# Side-chain preferences at a minibinder interface with an HPt domain

The starting design is a 65-residue minibinder that rests its second and third helices against a largely helical target, an HPt domain-containing protein from Bacteroidota. The structures described here are models, and computation alone decides whether a mutation strengthens binding, weakens it or leaves it unchanged.

The target sequence, possibly one domain of the protein, is MNYNLSYLREISGGDELFVKNIVTEFVTNAPRFLDQINVATAKADWSLVRSLVHQFAPQLDFIGMNETRFLADQLEDLSKNTPDQDLASELAARIFADCKLVIENLKSDFQI

The starting binder sequence is EEEEEEEEEEEEEEEESEEEEMLRRELYKFILAVFSNGGDAEMLDEIKELIKILREFRKKREERQ

This is the structural model for those sequences.
């Protein structure tokens, strides 16, 4: 399982309603961020890719997706230096695939 | 005398509980906004500060136990 909600539970003092609210926001909003990142990457709009990834990546931390956060950091860094299009697209696709699986699991686990 | 000390302690604990709840609501608002609108450095700094303060409230409660 590629997510870990221990941090959210610790900072909320075990408030499971809050945890479910955050999970629901991620499930609802992450697809929009991911689609925007894919579109920006396909257009080679590296400034926009950096901005979108920068805005999205903290959500990965709260959901405990550490491996995917690492991929997001790599894509953000790559986008600073006029990257190889194929490599950037591969990173974006891996981030999207990771998030898709986690979203499916979260929907099932929290009955959303 | 003993009743007065108990009432003062109860009032102080109630005020700390109300302040903690207000700060917890602020933290939740900022975190939810990260997911709705995306995070930026200023917002994440506020979140870190609120987490720090709320941990101190929890630490004080545990020391009273």
């Amino acid at each position: 399982m590629n997510y870990n909600l221990s941090y959210l539970r610790e900072i909320s003092g075990g408030d499971e309603l809050f945890v479910k609210n955050i999970v629901t926001e991620f499930v609802t909003n992450a697809p929009r961020f991911l689609d925007q990142i894919n579109v920006a990457t396909a257009k080679a709009d590296w400034s926009l890719v950096r901005s979108l990834v920068h805005q999205f990546a903290p959500q990965l931390d709260f959901i405990g997706m550490n491996e995917t956060r690492f991929l997001a950091d790599q894509l953000e860094d790559l986008s600073k230096n006029t990257p190889d299009q194929d490599l950037a697209s591969e990173l974006a696709a891996r981030i999207f695939a990771d998030c898709k699986l986690v979203i499916e699991n979260l929907k099932s686990d929290f009955q959303i | 005398e003993e009743e007065e000390e108990e009432e003062e302690e109860e009032e102080e604990e109630e005020e700390e509980s109300e302040e903690e709840e207000m700060l917890r609501r602020e933290l939740y608002k900022f975190i939810l906004a990260v997911f709705s609108n995306g995070g930026d450095a200023e917002m994440l700094d506020e979140i870190k500060e609120l987490i720090k303060i709320l941990r101190e409230f929890r630490k004080k409660r545990e020391e009273r136990q």

On binder helix 2, Ile31, Leu32 and Phe35 cover a hydrophobic patch around the target's Phe18, Ile22 and Phe62. Binder Tyr28 reaches target Ser12 and Asp15, and binder Ser36 hydrogen-bonds to target Glu25 and Arg32. In the following loop, Gly39 makes a backbone hydrogen bond with target Gln55. Helix 3 places Leu44, Ile47 and Ile51 against target Pro58, Phe62 and Ile11, respectively, while its Arg55 and Arg58 form salt bridges with target Glu10.

Mutations always refer to the binder. Each trial is built on and compared with the incumbent, the best design up to that point.

## The hydrophobic patch and its borders

Trial 1 tests V34Y, at a valine whose backbone hydrogen-bonds to target Gln59. The predicted effect is negative. Tyr34 lies against target Pro58 and Gln59, but the backbone bond is gone, as are binder Tyr28's hydrogen bonds to target Ser12 and Asp15. Accommodating the larger side chain may displace the helix.

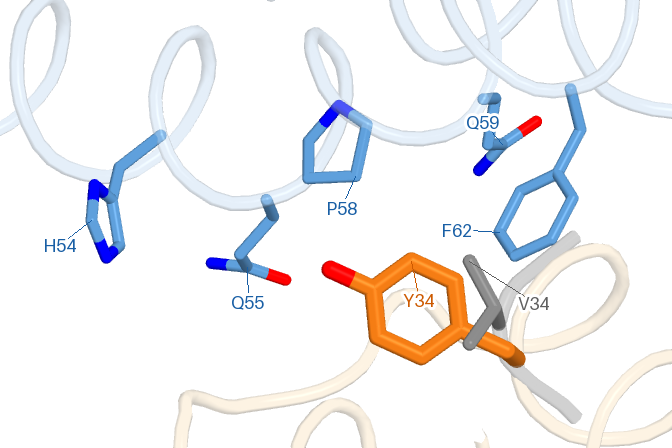
V34Y beside target Pro58, Gln59 and Phe62, with the old side chain in gray, the new one in orange and target residues in blue. Each close-up shows one of several predicted models, with close polar atoms joined by dashes; the text follows the consensus of the predictions, so the two can differ.

Trial 2 combines Y28H+I47L+R55I. Tyr28 contacts target Ser12, Asp15 and Phe18, Ile47 meets Phe62, and Arg55 pairs with Glu10. The variant underperforms badly in silico. Its position on the target cannot be modelled reliably, so no new contacts can be described. Isoleucine cannot form the arginine's salt bridge, but any of the mutations could be responsible.

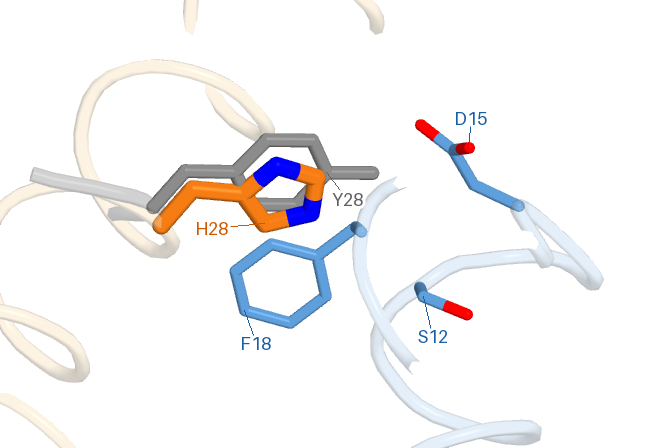
Y28H with target Ser12, Asp15 and Phe18.

In trial 3, I31V shortens a side chain that touches target Phe18, Ile22 and Phe62. Predicted binding is essentially unchanged, and the starting design remains the incumbent. Val31 keeps Ile22 and Phe62 but gives up Phe18. Binder Tyr28 again loses its hydrogen bonds, while binder Arg24 and Leu27 engage target Ile11, perhaps in compensation.

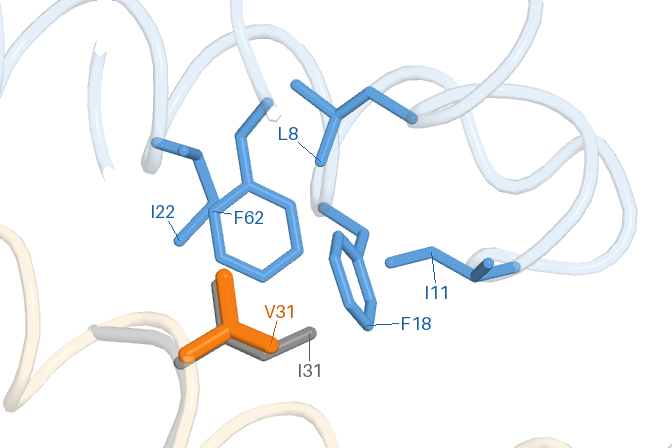
I31V among target Ile11, Phe18, Ile22 and Phe62.

Trial 4 makes the same substitution on helix 3, I47V, where the isoleucine rests on target Phe62. This is predicted to diminish binding sharply. Val47 still touches Phe62, and binder Tyr28 turns toward target Asn21 and Ile22. The contacts do not explain so large a loss, although the missing methyl group may loosen the fit against the aromatic ring.

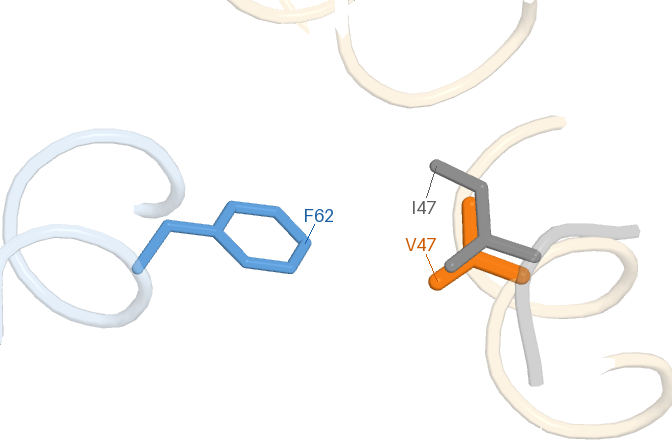
I47V next to target Phe62.

## The pocket around binder position 35

Trial 5 introduces F35L at a ring surrounded by target Ile22, Glu25, Phe26, Gln59, Phe62 and Ile63. Predicted binding is much weaker. Leu35 gains a backbone hydrogen bond to target Asn29 but no longer reaches Phe26 or Ile63. Leucine's shape may be a poor match for this pocket in the present design.

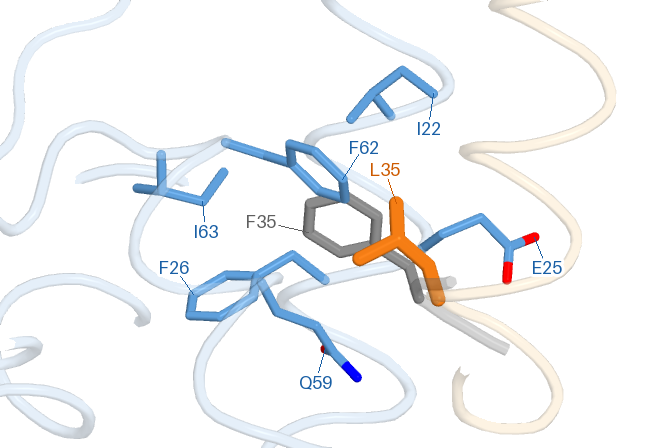
F35L with target Ile22, Glu25, Phe26, Gln59, Phe62 and Ile63.

Trial 6 replaces the same ring with a smaller residue, F35V. The variant underperforms in silico, though less severely than the leucine version. Val35 retains target Glu25, Phe26 and Gln59 and loses Ile22, Phe62 and Ile63. Since the smaller side chain costs less, shape probably matters here as well as volume.

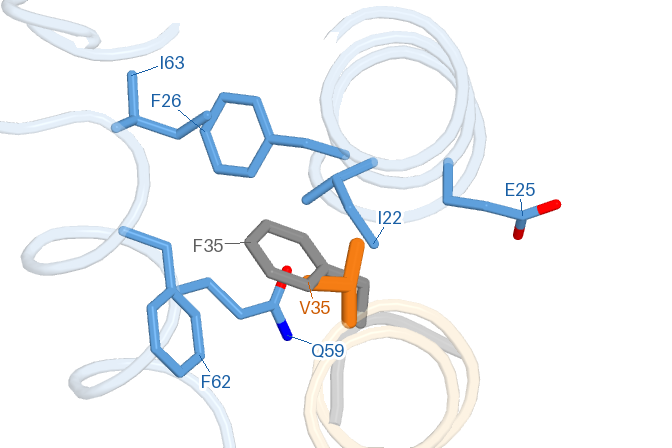
F35V in the pocket lined by target Ile22, Phe26 and Phe62.

Trial 7, F35Y+L44F+I47M, alters that pocket residue together with the leucine on target Pro58 and the isoleucine on Phe62. The predicted effect is strongly negative, and no dependable bound arrangement emerges. Burying a tyrosine hydroxyl among nonpolar groups could be costly, but its effect cannot be separated from those of the helix 3 mutations.

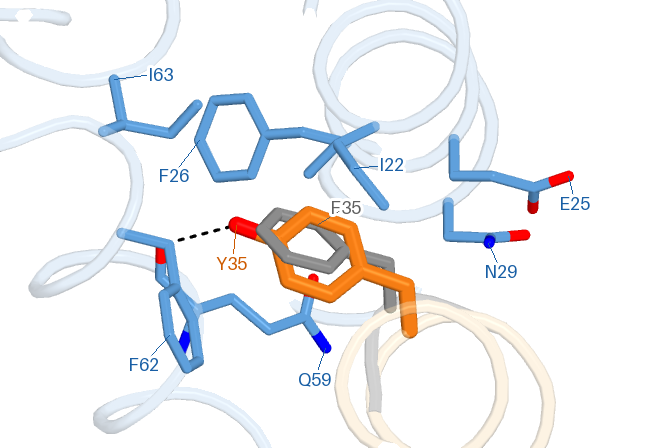
F35Y with target Ile22, Glu25, Phe26, Asn29 and Phe62.

## The surface from target Pro58 to Ile11

Trial 8 returns to the valine whose backbone bonds to target Gln59, this time with V34I. Predicted binding is weaker. Ile34 preserves that bond, and binder Arg24 gains one to the backbone of target Ile11, so the contacts offer no explanation. Together with trial 1, the result suggests that position 34 has little use for extra bulk.

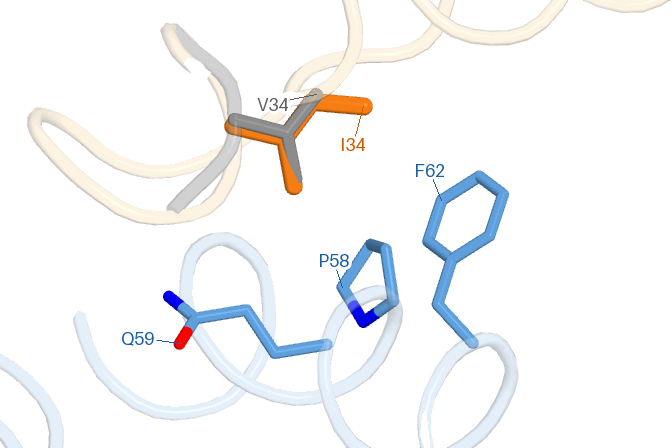
V34I near target Pro58, Gln59 and Phe62.

In trial 9, L44F acts alone on the leucine that covers target Pro58. The mutation is predicted to diminish binding. Phe44 still covers the proline, while binder Tyr28 trades target Ser12 and Asp15 for Asn21. Aromatic rings often stack well on proline, but this one finds no additional partner and may fit less comfortably than leucine.

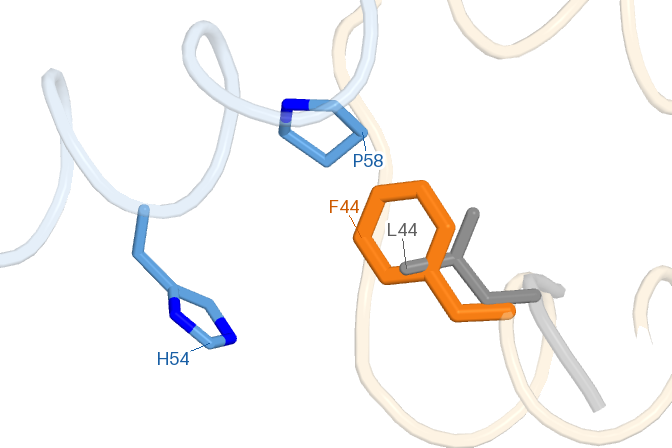
L44F beside target His54 and Pro58.

Trial 10 combines I31M+F35I+I51V. Ile31 touches target Phe18, Ile22 and Phe62, Phe35 occupies the pocket, and Ile51 meets Ile11. The variant outperforms the starting design in silico and becomes the incumbent, carrying all three mutations forward.

Met31 leaves target Ile22 and now spans Ile11, Phe18 and Phe62. Ile35 holds Ile22, Glu25, Gln59 and Phe62, and Val51 stays on Ile11. Binder Arg24 and Leu27 engage Ile11 as Tyr28 releases Ser12 and Asp15, a shift also seen in unsuccessful variants. Flexible methionine and the smaller branched residues may fit the patch better as a set, but none can be credited individually. Like Leu35, Ile35 misses Phe26 and Ile63, so those contacts are apparently dispensable in this setting.

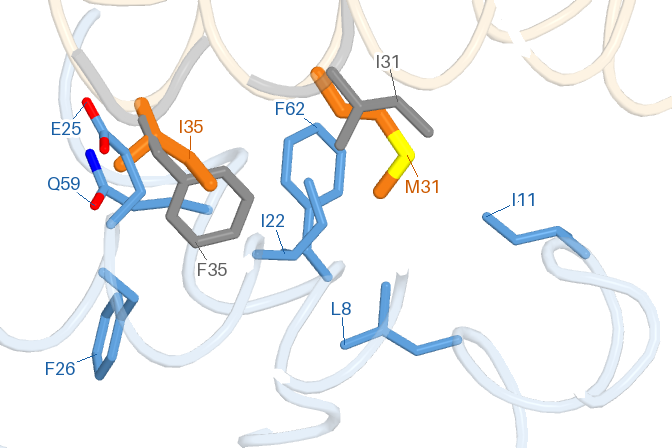
F35I and I31M with target Ile11, Ile22, Phe26, Gln59 and Phe62.

Trial 11 tests L54Y, at a leucine that only grazes target Ile11. Predicted binding is far weaker. Tyr54 makes fuller contact with Ile11, but binder Arg24 and Leu27 both lose their hold on that residue. The ring probably crowds a site that is already well occupied.

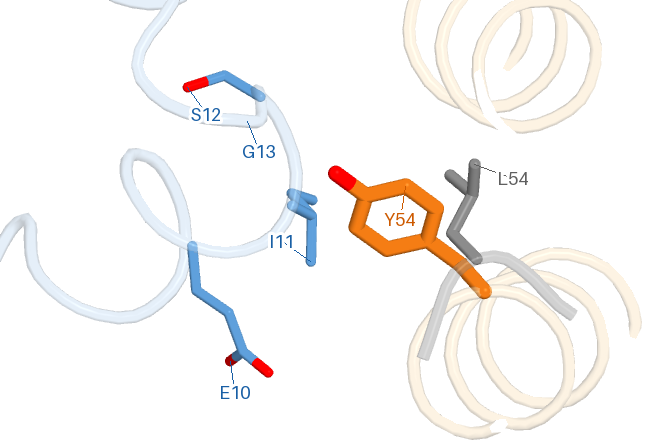
L54Y near target Glu10, Ile11, Ser12 and Gly13.

## The Glu25 flank and the interface margins

Trial 12 makes L32I, where the incumbent's leucine lies against target Ile22 and Glu25. The predicted effect is positive, and the variant becomes the incumbent. Ile32 has the same partners, so the contacts alone do not account for the gain. Branching closer to the backbone may give a snugger fit against Ile22 and the aliphatic part of Glu25.

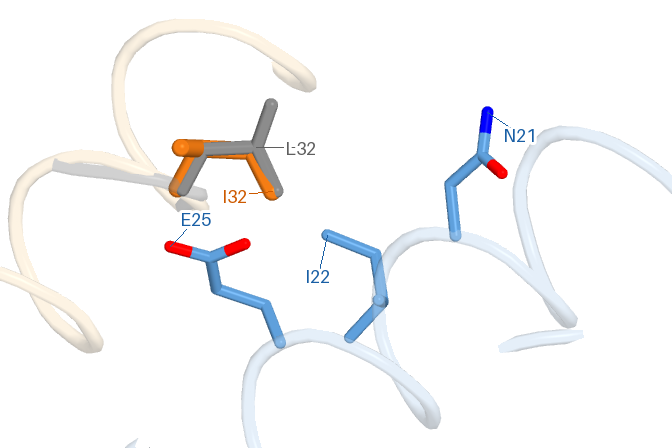
L32I with target Asn21, Ile22 and Glu25.

Trial 13 applies E8G+E18A+G39S. Neither glutamate has a persistent target contact, and Gly39 bonds to target Gln55 backbone to backbone. The predicted effect is neutral, so the mutations are not retained. Ser39 keeps that bond, adds hydrogen bonds to the backbone of target His54 and Gln55, and touches Pro58, while Gly8 and Ala18 stay clear. The new bonds may merely replace bonds to water.

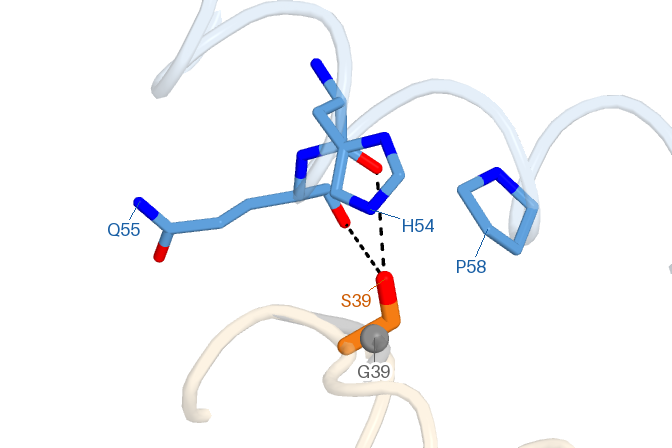
G39S with target His54, Gln55 and Pro58.

In trial 14, L23I+R24S+E63A, only Arg24 starts with steady contacts, bonding to the backbone of target Ile11 and lying against Ser12 and Phe18. The variant performs on a par with the incumbent in silico and is set aside. Ser24 just brushes Phe18, the other two positions remain unengaged, and binder Arg58 gains a hydrogen bond to the backbone of target Glu10. The contacts of Arg24 thus appear replaceable.

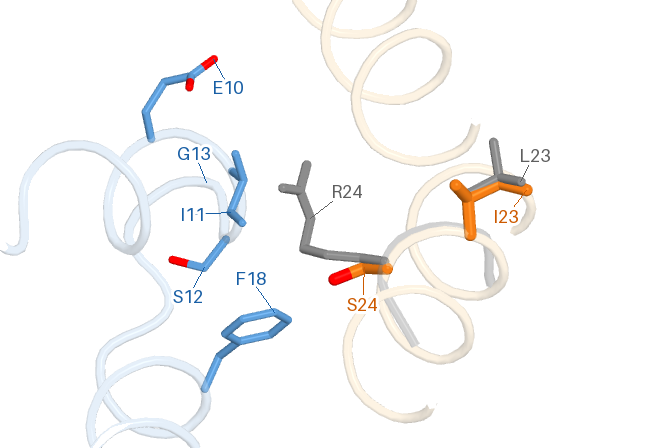
R24S and L23I near target Ile11, Ser12 and Phe18.

Trial 15 is S36Y+L44N+I47L. Ser36 hydrogen-bonds to target Glu25 and, through its backbone, to Arg32, while Leu44 and Ile47 cover Pro58 and Phe62. The combination is predicted to diminish binding greatly. Tyr36 keeps both bonds and adds packing against Glu25 and Asn29, and Asn44 and Leu47 keep their partners, although binder Leu27 loses target Phe18. A polar amide on proline or an altered shape against Phe62 could be at fault, but neither is isolated.

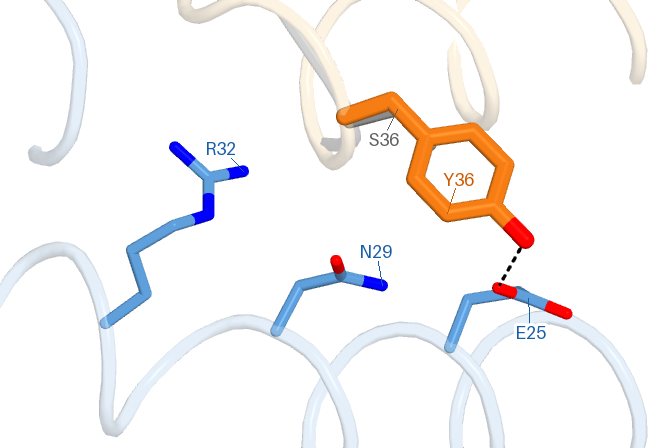
S36Y with target Glu25, Asn29 and Arg32.

Trial 16 combines I32V+V34Y+Q65M. Ile32 touches target Ile22 and Glu25, Val34 now rests on Phe62, and Gln65 has no lasting partner. Predicted binding is weaker. Val32 loses Ile22, and Met65 remains free. Tyr34 contacts target Pro58, Gln59 and Phe62 and bonds to the Gln55 backbone, but the backbone bonds of binder Ser36 and Gly39 disappear. Both lost packing and a displaced loop may contribute.

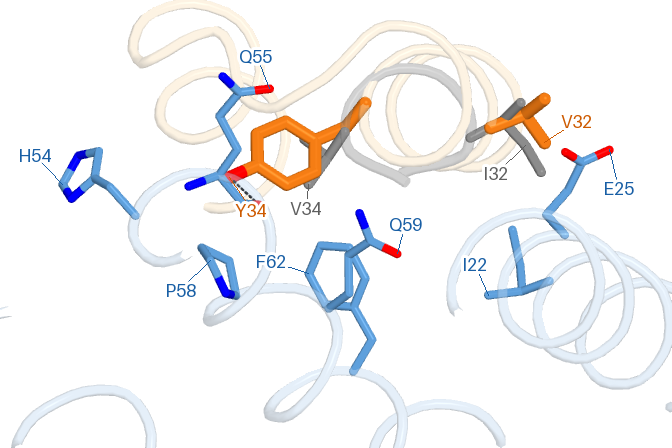
V34Y and I32V with target Ile22, Glu25, Gln55, Pro58 and Phe62.

Trial 17 introduces A41D at an alanine with no consistent target contact. Predicted binding stays about level, and the incumbent stands. Asp41 hydrogen-bonds to target His54, while binder Leu27 loses target Phe18. A bond at the edge of the interface probably adds little in competition with water.

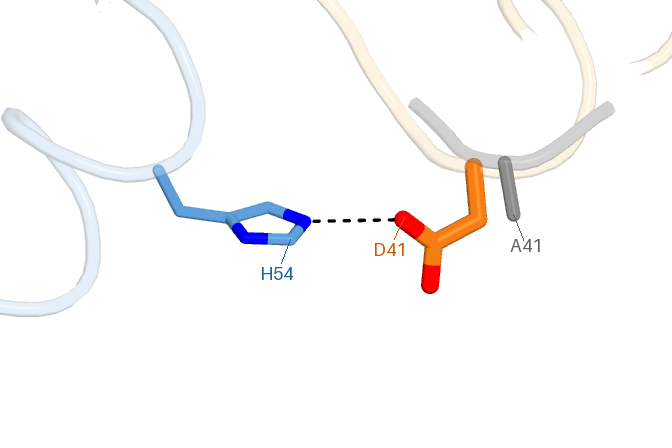
A41D beside target His54.

## The interface as a whole

The best design overall comes from trial 12 and carries I31M+L32I+F35I+I51V. It outperforms the starting design in silico, and its interface is modelled with confidence.

Its sequence is EEEEEEEEEEEEEEEESEEEEMLRRELYKFMIAVISNGGDAEMLDEIKELVKILREFRKKREERQ

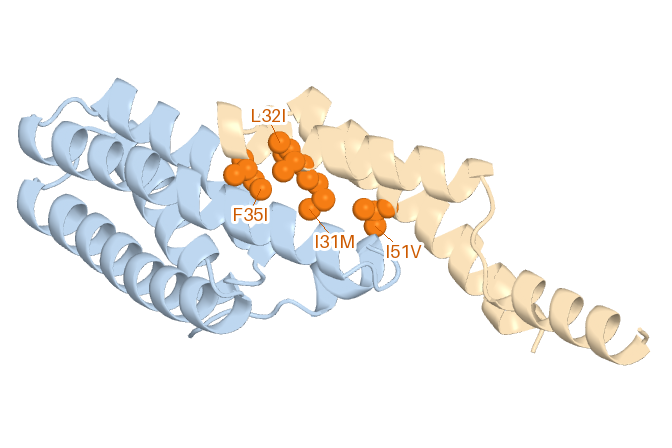
The final complex, with the target in pale blue, the binder in pale orange and side chains that differ from the start as orange spheres.

The predictions favor a closely fitted, mostly aliphatic cover over target Ile11, Phe18, Ile22 and Phe62. On the binder, this means Met31, Ile35 and Val51, supported only as a set, together with Ile32, whose predicted benefit is shown alone. They also favor keeping Ile47 against target Phe62, since every variant altering it fares much worse, along with compact Val34 and Leu44 near target Phe62 and Pro58.

Around this core, binder Leu27 and Tyr28 meet target Phe18, Ser36 and Gly39 supply hydrogen bonds, and Arg55 and Arg58 complement target Glu10, although the trials do not isolate the value of these contacts. Additional polar contacts from positions 39 and 41 bring no evident predicted gain. The predictions argue against larger side chains at binder positions 34, 44 and 54, against shortening Ile47, and against leucine or valine as a lone replacement for Phe35.